# Changes to a minibinder against BtrW

The target was the serine/threonine-protein kinase BtrW from Alcaligenaceae.

Target sequence: MPPQPDTLDLVPDQNAVAAALQWLEGIAERDAWPPKLGFGLSLSLDEALTNIVDYAFDDPATAGTPPAVTLHCRQDGTGIALEIVDNGRPHDPTKTPPPVLAASLDEAEIGGHGLRLMRHYLDELRYARSGGRNRLTLVARAG

Starting binder sequence: MSEERIRRIREAIAEFLLDLEYFARHVERMEAYGLMSPEQIEVYAEVLEDMFEDFEEDLRRIE

The two are predicted to dock like this:
């Protein structure tokens, strides 16, 4: 039988990023991912989920809809696709422009710098918003 | 050496330093989360080698 996609449901609290990264490393070890593919997805998950935890749920009136994040990891041809789904406010990280190199580190936004390195290790980065949810898809391929 | 060539060299160095800073922050977080293992350290060494090789190639293209 073909392998089922791996899924992790999280509450976006102070422990979510650590739990997500531990989960991803477990899959990478189980399936013996190429080392740099695993690094690219870990780096990208770290950046994307940290931004979700820090910023997606700062609405003071979220009655009736508890904050939630779901991760899906599956094989996608010769690569791995990681999807991050949250029910927070709309945010498309693929529209952040690259930082200008003359800017000092004190003035730079961390998310802009992280996006630059992420794009080096990812083959695809896609965003969609529907049904009150953000869906970010990260694809890394071997070779 | 032309002023344009010097500027491009400085830009390549600045980009490399920013990549190293972001990489170091990620590694620091992985350590804080308890995810540093001998296998992970070896992967990080390979990533650093790739980053340095890319930087060297960037410099050579400025010739």
């Amino acid at each position: 039988m073909p392998p089922q996609p791996d899924t992790l449901d999280l509450v976006p609290d102070q422990n979510a990023v650590a739990a997500a990264l531990q989960w991803l490393e477990g899959i990478a070890e189980r399936d013996a991912w190429p080392p740099k593919l695993g690094f690219g997805l870990s780096l990208s998950l770290d950046e994307a989920l940290t931004n979700i935890v820090d910023y997606a749920f700062d609405d003071p009136a979220t009655a009736g809809t508890p904050p939630a994040v779901t991760l899906h990891c599956r094989q996608d041809g010769t690569g791995i696709a990681l999807e991050i789904v949250d029910n927070g406010r709309p945010h498309d990280p693929t529209k952040t422009p690259p930082p200008v190199l003359a800017a000092s580190l004190d003035e730079a936004e961390i998310g802009g710098h992280g996006l630059r390195l992420m794009r080096h290790y990812l083959d695809e980065l896609r965003y969609a918003r529907s049904g009150g949810r953000n869906r970010l898809t990260l694809v890394a391929r071997a070779g | 050496m032309s002023e344009e060539r010097i500027r491009r060299i400085r830009e390549a160095i600045a980009e490399f330093l920013l990549d190293l800073e972001y990489f170091a922050r990620h590694v620091e977080r992985m350590e804080a989360y308890g995810l540093m293992s001998p296998e992970q350290i070896e992967v990080y060494a390979e990533v650093l080698e790739d980053m340095f090789e890319d930087f060297e190639e960037d410099l050579r293209r400025i010739e």

All structures and outcomes below were computed, and none was confirmed by experiment.

## Step 1: E46Y

E46Y, in the binder's second helix, left predicted binding about the same. The glutamate had only grazed target P35 and K36, whereas the tyrosine packed against both. Binder M30, however, lost contact with target E25. The starting design remained the best so far.

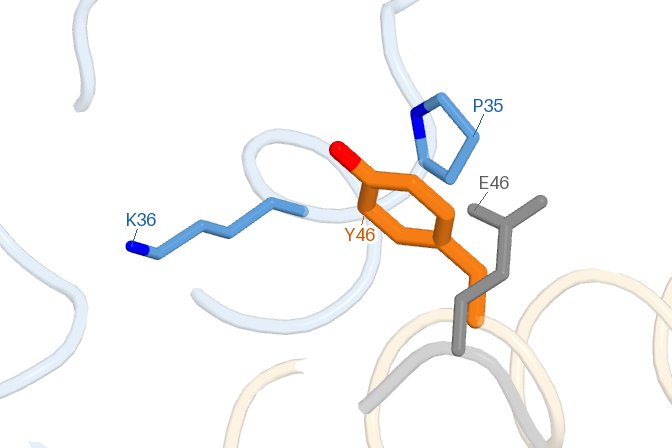
E46Y beside target P35 and K36, with the old side chain gray, the new one orange and target residues blue. Dashes in these pictures mark polar contacts in a single prediction; the text goes by what most predictions agree on, which may be fewer bonds.

## Step 2: E15I, R25L, M30F, V47I

The calculation disfavored E15I, R25L, M30F and V47I together. In the binder's first helix, I15 reached target L101 but could not keep the glutamate's salt bridge to target R116. L25 lost a faint contact with target I110, and F30 shifted from target E25 to L21 and S42. In the second helix, I47 traded target Y121 for K36. No single change could be blamed, and none was kept.

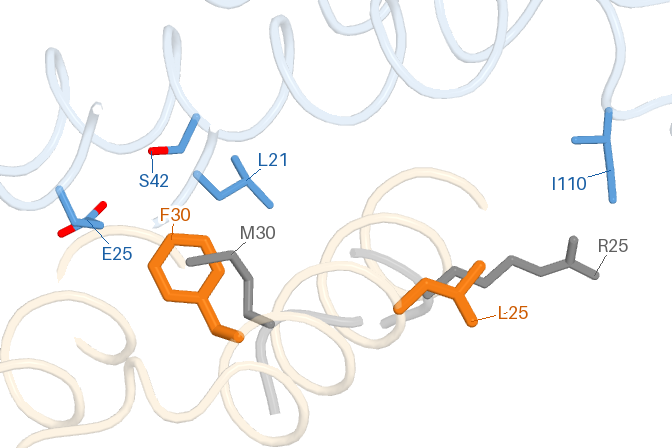
M30F and R25L with target L21, E25, S42 and I110.

## Step 3: V47I

V47I alone made no real difference to predicted binding and was set aside. The longer side chain stayed on target F39 and again exchanged Y121 for K36. Binder D19 gained hydrogen bonding to target H113, while binder M30 left target E25. This change alone was therefore unlikely to explain step 2.

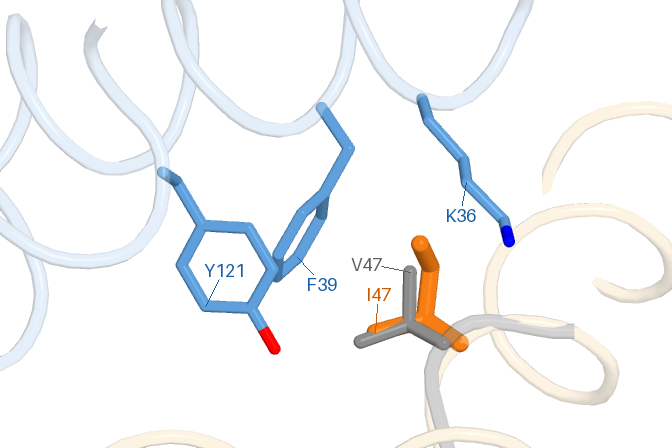
V47I among target K36, F39 and Y121.

## Step 4: E15D, R25Y

With E15D and R25Y, predicted binding held level, and the starting design stayed. The shorter D15 still lay against target R116 but formed no salt bridge, and Y25 found no lasting contact. The bridge from binder position 15 appeared dispensable.

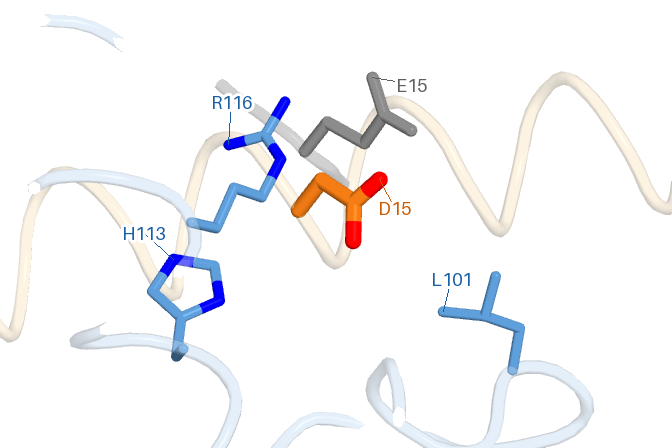
E15D near target L101, H113 and R116.

## Step 5: L35E

Predicted binding was weaker with L35E, which was dropped. The leucine, in the loop between the binder's helices, had rested on target L21 and Q22. The variant could not be placed reliably on the target, so its contacts were unknown. Putting a charge against nonpolar target L21 was a plausible cause.

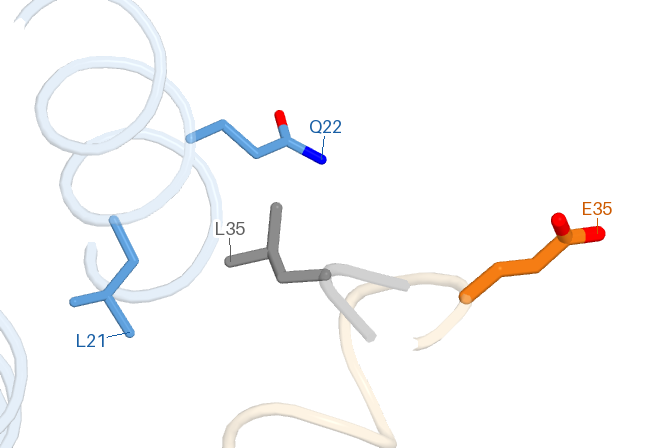
L35E near target L21 and Q22, with the variant laid onto the earlier design's pose.

## Step 6: V47F

The calculation was indifferent to V47F. The ring kept the valine's contacts with target F39 and Y121 and added K36 and G40. Binder L17, L18 and Y22 also gained packing. The site evidently had room for a larger hydrophobic residue without rewarding it, and V47 stayed.

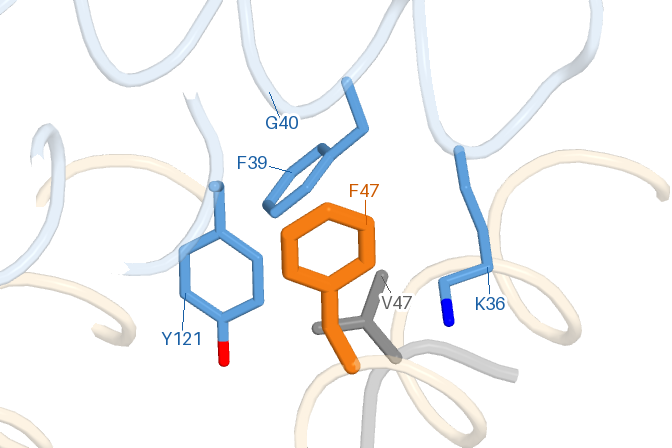
V47F with target K36, F39, G40 and Y121.

## Step 7: Y22F, L35R, Q40F, V43A

Combining Y22F, L35R, Q40F and V43A gave weaker predicted binding, and the set was discarded. Binder F22 lost contact with target L43 and E47, including the hydrogen bond to E47, and picked up I110. R35 made none of the leucine's contacts. F40 packed against target E25 in place of a hydrogen bond, and A43 still met target P35. Step 5 made the charged loop residue a suspect, though its effect was not isolated here.

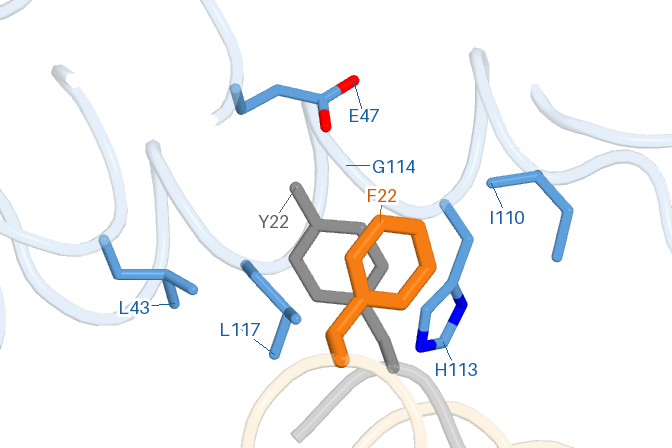
Y22F with target L43, E47, I110, H113, G114 and L117.

## Step 8: Y22V

Y22V was favored by the calculation and became the best design so far. The valine, in the binder's first helix, kept contact with target E47, H113, G114 and L117, giving up L43 and the hydrogen bond to E47. Binder D19 now also packed against target R116. A compact hydrophobic side chain may have fitted more easily against the backbone around target G114, and the tyrosine's hydrogen bond was apparently unnecessary.

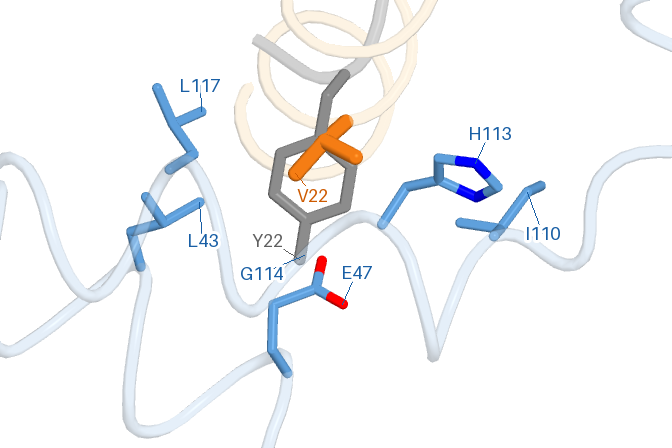
Y22V with target L43, E47, I110, H113, G114 and L117.

## Step 9: Y44F

Y44F weakened predicted binding relative to the Y22V design and was not kept. Both rings lay against target F39, so the local contacts did not explain the result. Elsewhere, binder R25 gained a salt bridge to target E47, while binder D19 lost its packing on target R116 and binder Q40 lost its hydrogen bond to target E25.

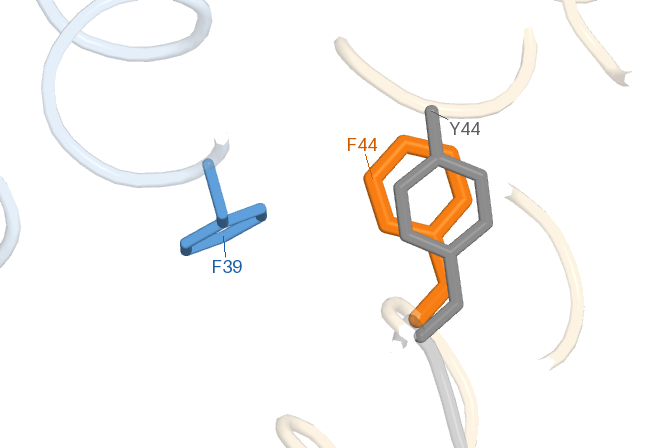
Y44F beside target F39.

## Step 10: R10V, E11V, M30H, V43F

R10V, E11V, M30H and V43F were disfavored as a group and dropped. Binder V10 made no lasting contact, and V11 only brushed target L101. H30 left target E25, packed on L21 and hydrogen-bonded to S42. The bulky F43 spread from target P35 onto K36 and F39, and binder D50 lost its salt bridge to K36. The ring may have disturbed that pair, but the other changes could also have contributed.

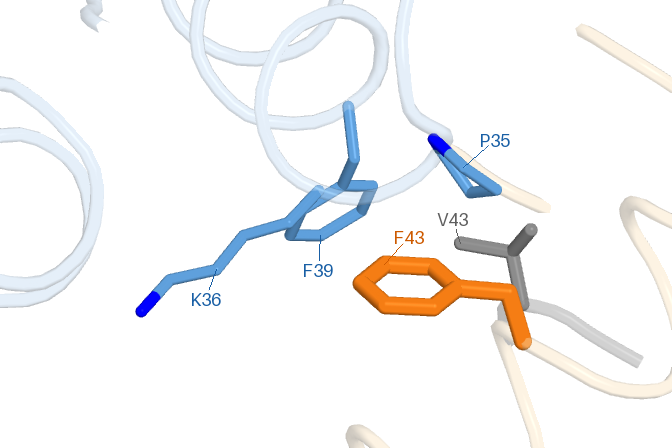
V43F against target P35, K36 and F39.

## Step 11: E15D, R29E, L35K, D50A

Predicted binding was far weaker with E15D, R29E, L35K and D50A, and all were rejected. No dependable binding arrangement emerged. Binder R29 had formed a salt bridge with target D46 and a hydrogen bond with T50, so a glutamate there would be expected to repel D46. D50A removed the partner of target K36, and L35K again charged the loop. E15D had been tolerated in step 4, which pointed to the other changes without separating them.

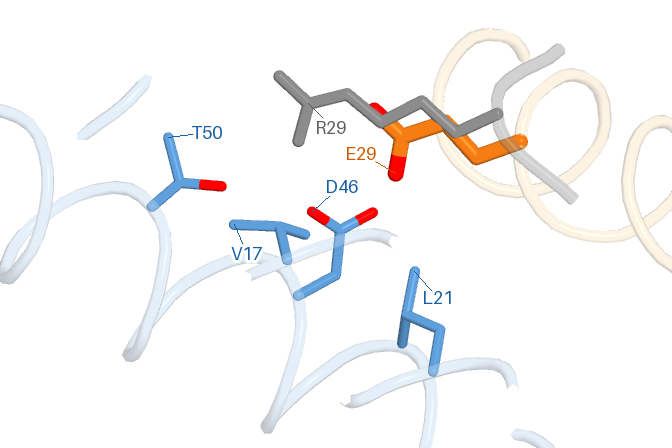
R29E with target V17, L21, D46 and T50.

## Step 12: E15A, L18M, R29M, Q40Y

E15A, L18M, R29M and Q40Y together left predicted binding essentially unchanged and were not adopted. Binder A15 lost the salt bridge to target R116, while M18 added target P99 to its contact with H113. M29 turned from target D46 and T50 to nonpolar V17 and L21, which binder Y33 no longer touched. Y40 kept the hydrogen bond to target E25 and reached P35. New packing may have offset the lost charge pairs.

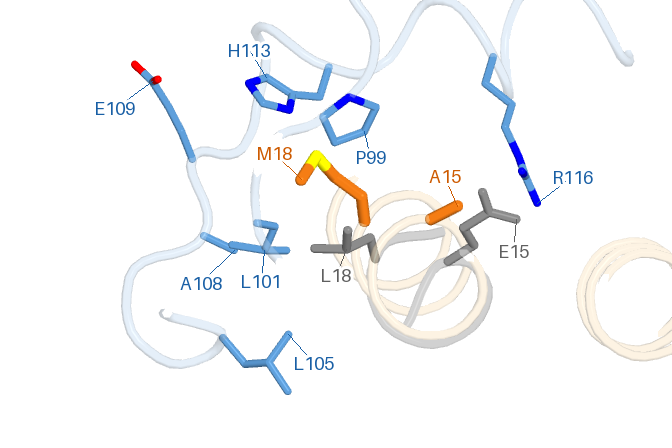
L18M and E15A with target P99, L101, L105, A108, E109, H113 and R116.

## Step 13: Y44K

Y44K was neither favored nor disfavored, and the tyrosine stayed. The lysine still packed against target F39, presumably through its hydrocarbon stem, and binder D50 gained a hydrogen bond to target Y121. A ring was thus not required. Tyrosine and lysine both have a polar tip that phenylalanine lacks, which might matter, although no contact showed why.

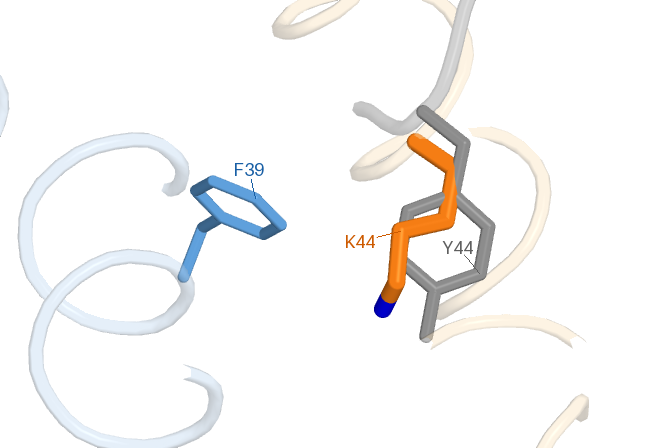
Y44K beside target F39.

## Step 14: R25E

Predicted binding hardly moved with R25E, which was not carried forward. The arginine had packed on target I110, whereas the glutamate sat near the like charge of target E47. Binder R29 formed a salt bridge to E47 and lost its hydrogen bond to target T50, a rearrangement that may have cushioned the repulsion.

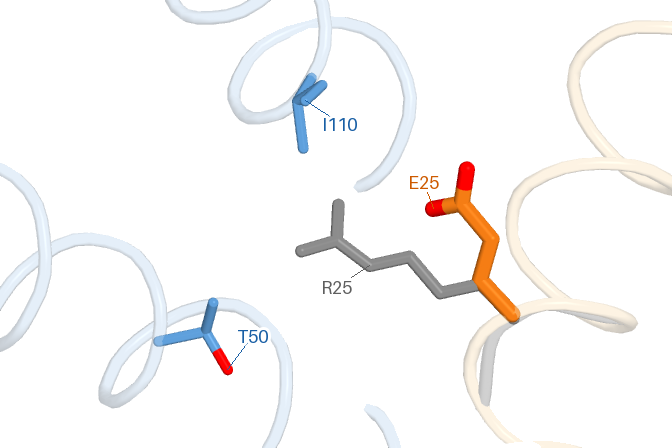
R25E with target T50 and I110.

## Step 15: Q40Y

On its own, Q40Y was neutral in the calculation and was set aside. The tyrosine hydrogen-bonded to target E25 just as the glutamine had. Binder R10 and A14 gained packing on the target loop around L101, while binder D19 and Y33 lost some. A larger hydrogen-bond donor offered no evident advantage.

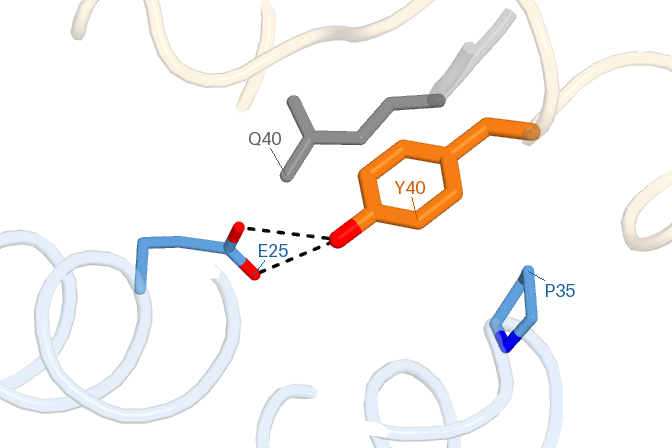
Q40Y near target E25 and P35.

## Step 16: E15Y, R29K

E15Y with R29K gave stronger predicted binding, making this the best design so far. Binder Y15 replaced the salt bridge to target R116 with packing, as aromatic rings often do against arginine. K29 preserved both the salt bridge to target D46 and the hydrogen bond to T50. Binder L18 also gained contact with target P99, and binder D50 hydrogen-bonded to target Y121. Neither change was tried alone, so the credit belonged to the pair.

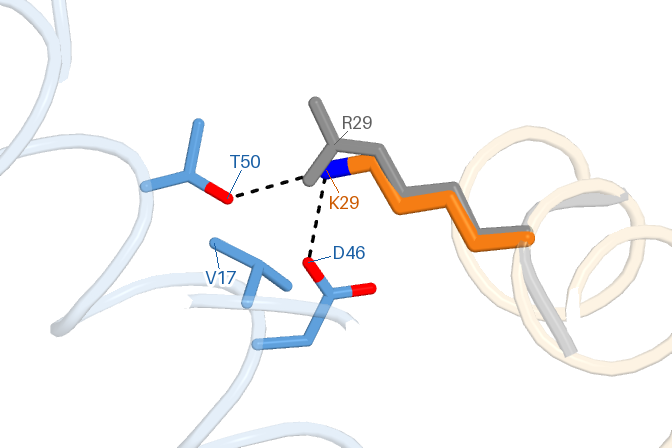
R29K with target V17, D46 and T50.

## Step 17: H26R, Y44K

The calculation strongly disfavored H26R with Y44K, and both were dropped. The variant had no trustworthy position on the target. Binder H26, in the first helix, had nestled among target F39, S42, L43 and D46, hydrogen-bonding to S42 and D46. Since Y44K had been neutral in an earlier design, H26R was the likelier cause. Arginine may have been too long for that site, despite the nearby acid.

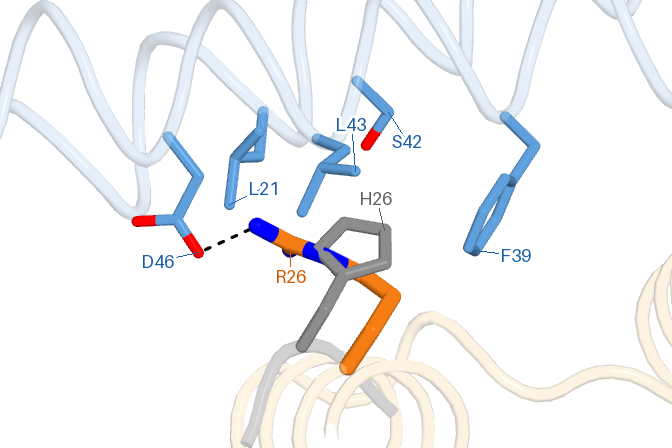
H26R with target L21, F39, S42, L43 and D46.

## Step 18: I9V, A14Q, Q40K, M51L

Predicted binding was stronger with I9V, A14Q, Q40K and M51L, and all were kept. Binder A14 had only skimmed target L101, but Q14 packed on L101, A102 and L105 and hydrogen-bonded to the A102 backbone. Binder R10 joined in, contacting target A103 and S104. K40 turned the hydrogen bond with target E25 into a salt bridge. V9 stayed off the interface, and L51, like the methionine, scarcely met target L117. The contacts pointed to Q14 and K40, though neither was isolated.

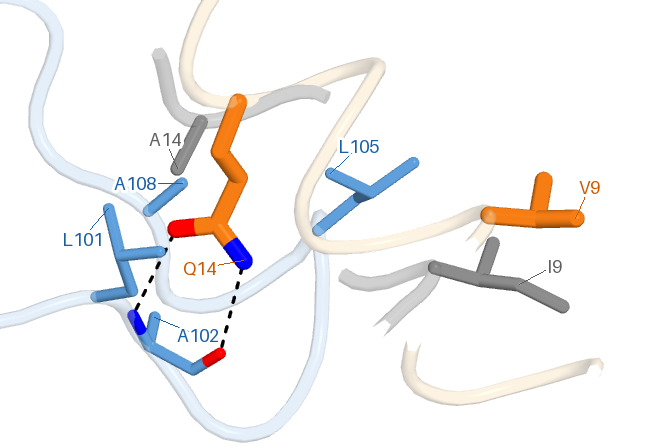
A14Q and I9V with target L101, A102, L105 and A108.

## The final design

The best design overall carried I9V, A14Q, E15Y, Y22V, R29K, Q40K and M51L. Its interface was modelled with confidence, and its predicted binding was far stronger than that of the starting design.

Final binder sequence: MSEERIRRVREAIQYFLLDLEVFARHVEKMEAYGLMSPEKIEVYAEVLEDLFEDFEEDLRRIE

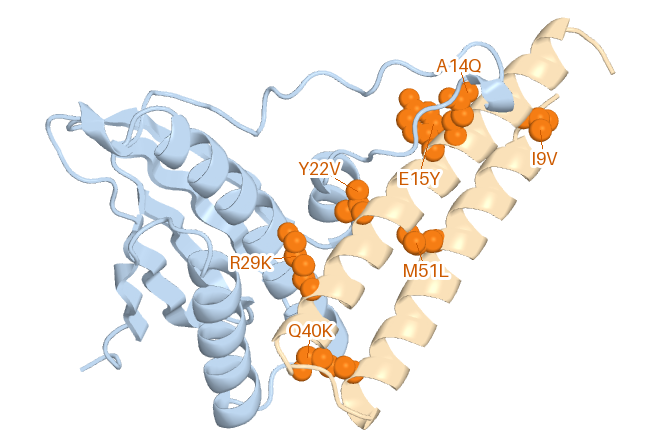
The whole final complex, with the target pale blue, the binder pale orange and the side chains that differ from the start as orange spheres.

## What the predictions favored against BtrW

Along the binder's first helix, the predictions favored a compact hydrophobic residue at position 22, against target G114 and L117. This was the only gain traced to a single change. Histidine at binder position 26 appeared important for reaching target S42 and D46. Lysine at 29 paired with target D46, and tyrosine at 15 covered target R116, whose charge was met by binder D19. Binder R10 and Q14 supplied long polar side chains that bonded to the backbone of the target loop at A102 and A103.

In the binder's loop, the predictions favored leucine at 35, beside target L21. Along the second helix, the best design placed binder K40 against target E25 and binder D50 against target K36, with binder V43, Y44 and V47 covering target P35 and F39.

The clearest things to avoid were a charge at binder position 35, present in every disfavored attempt to replace that leucine, and phenylalanine at 44. Arginine at 26, an acid at 29, loss of the acid at 50 and replacement of M30 or V43 were suspect, but appeared only in combinations. Extra bulk at binder positions 46 and 47 added contacts without improving predicted binding.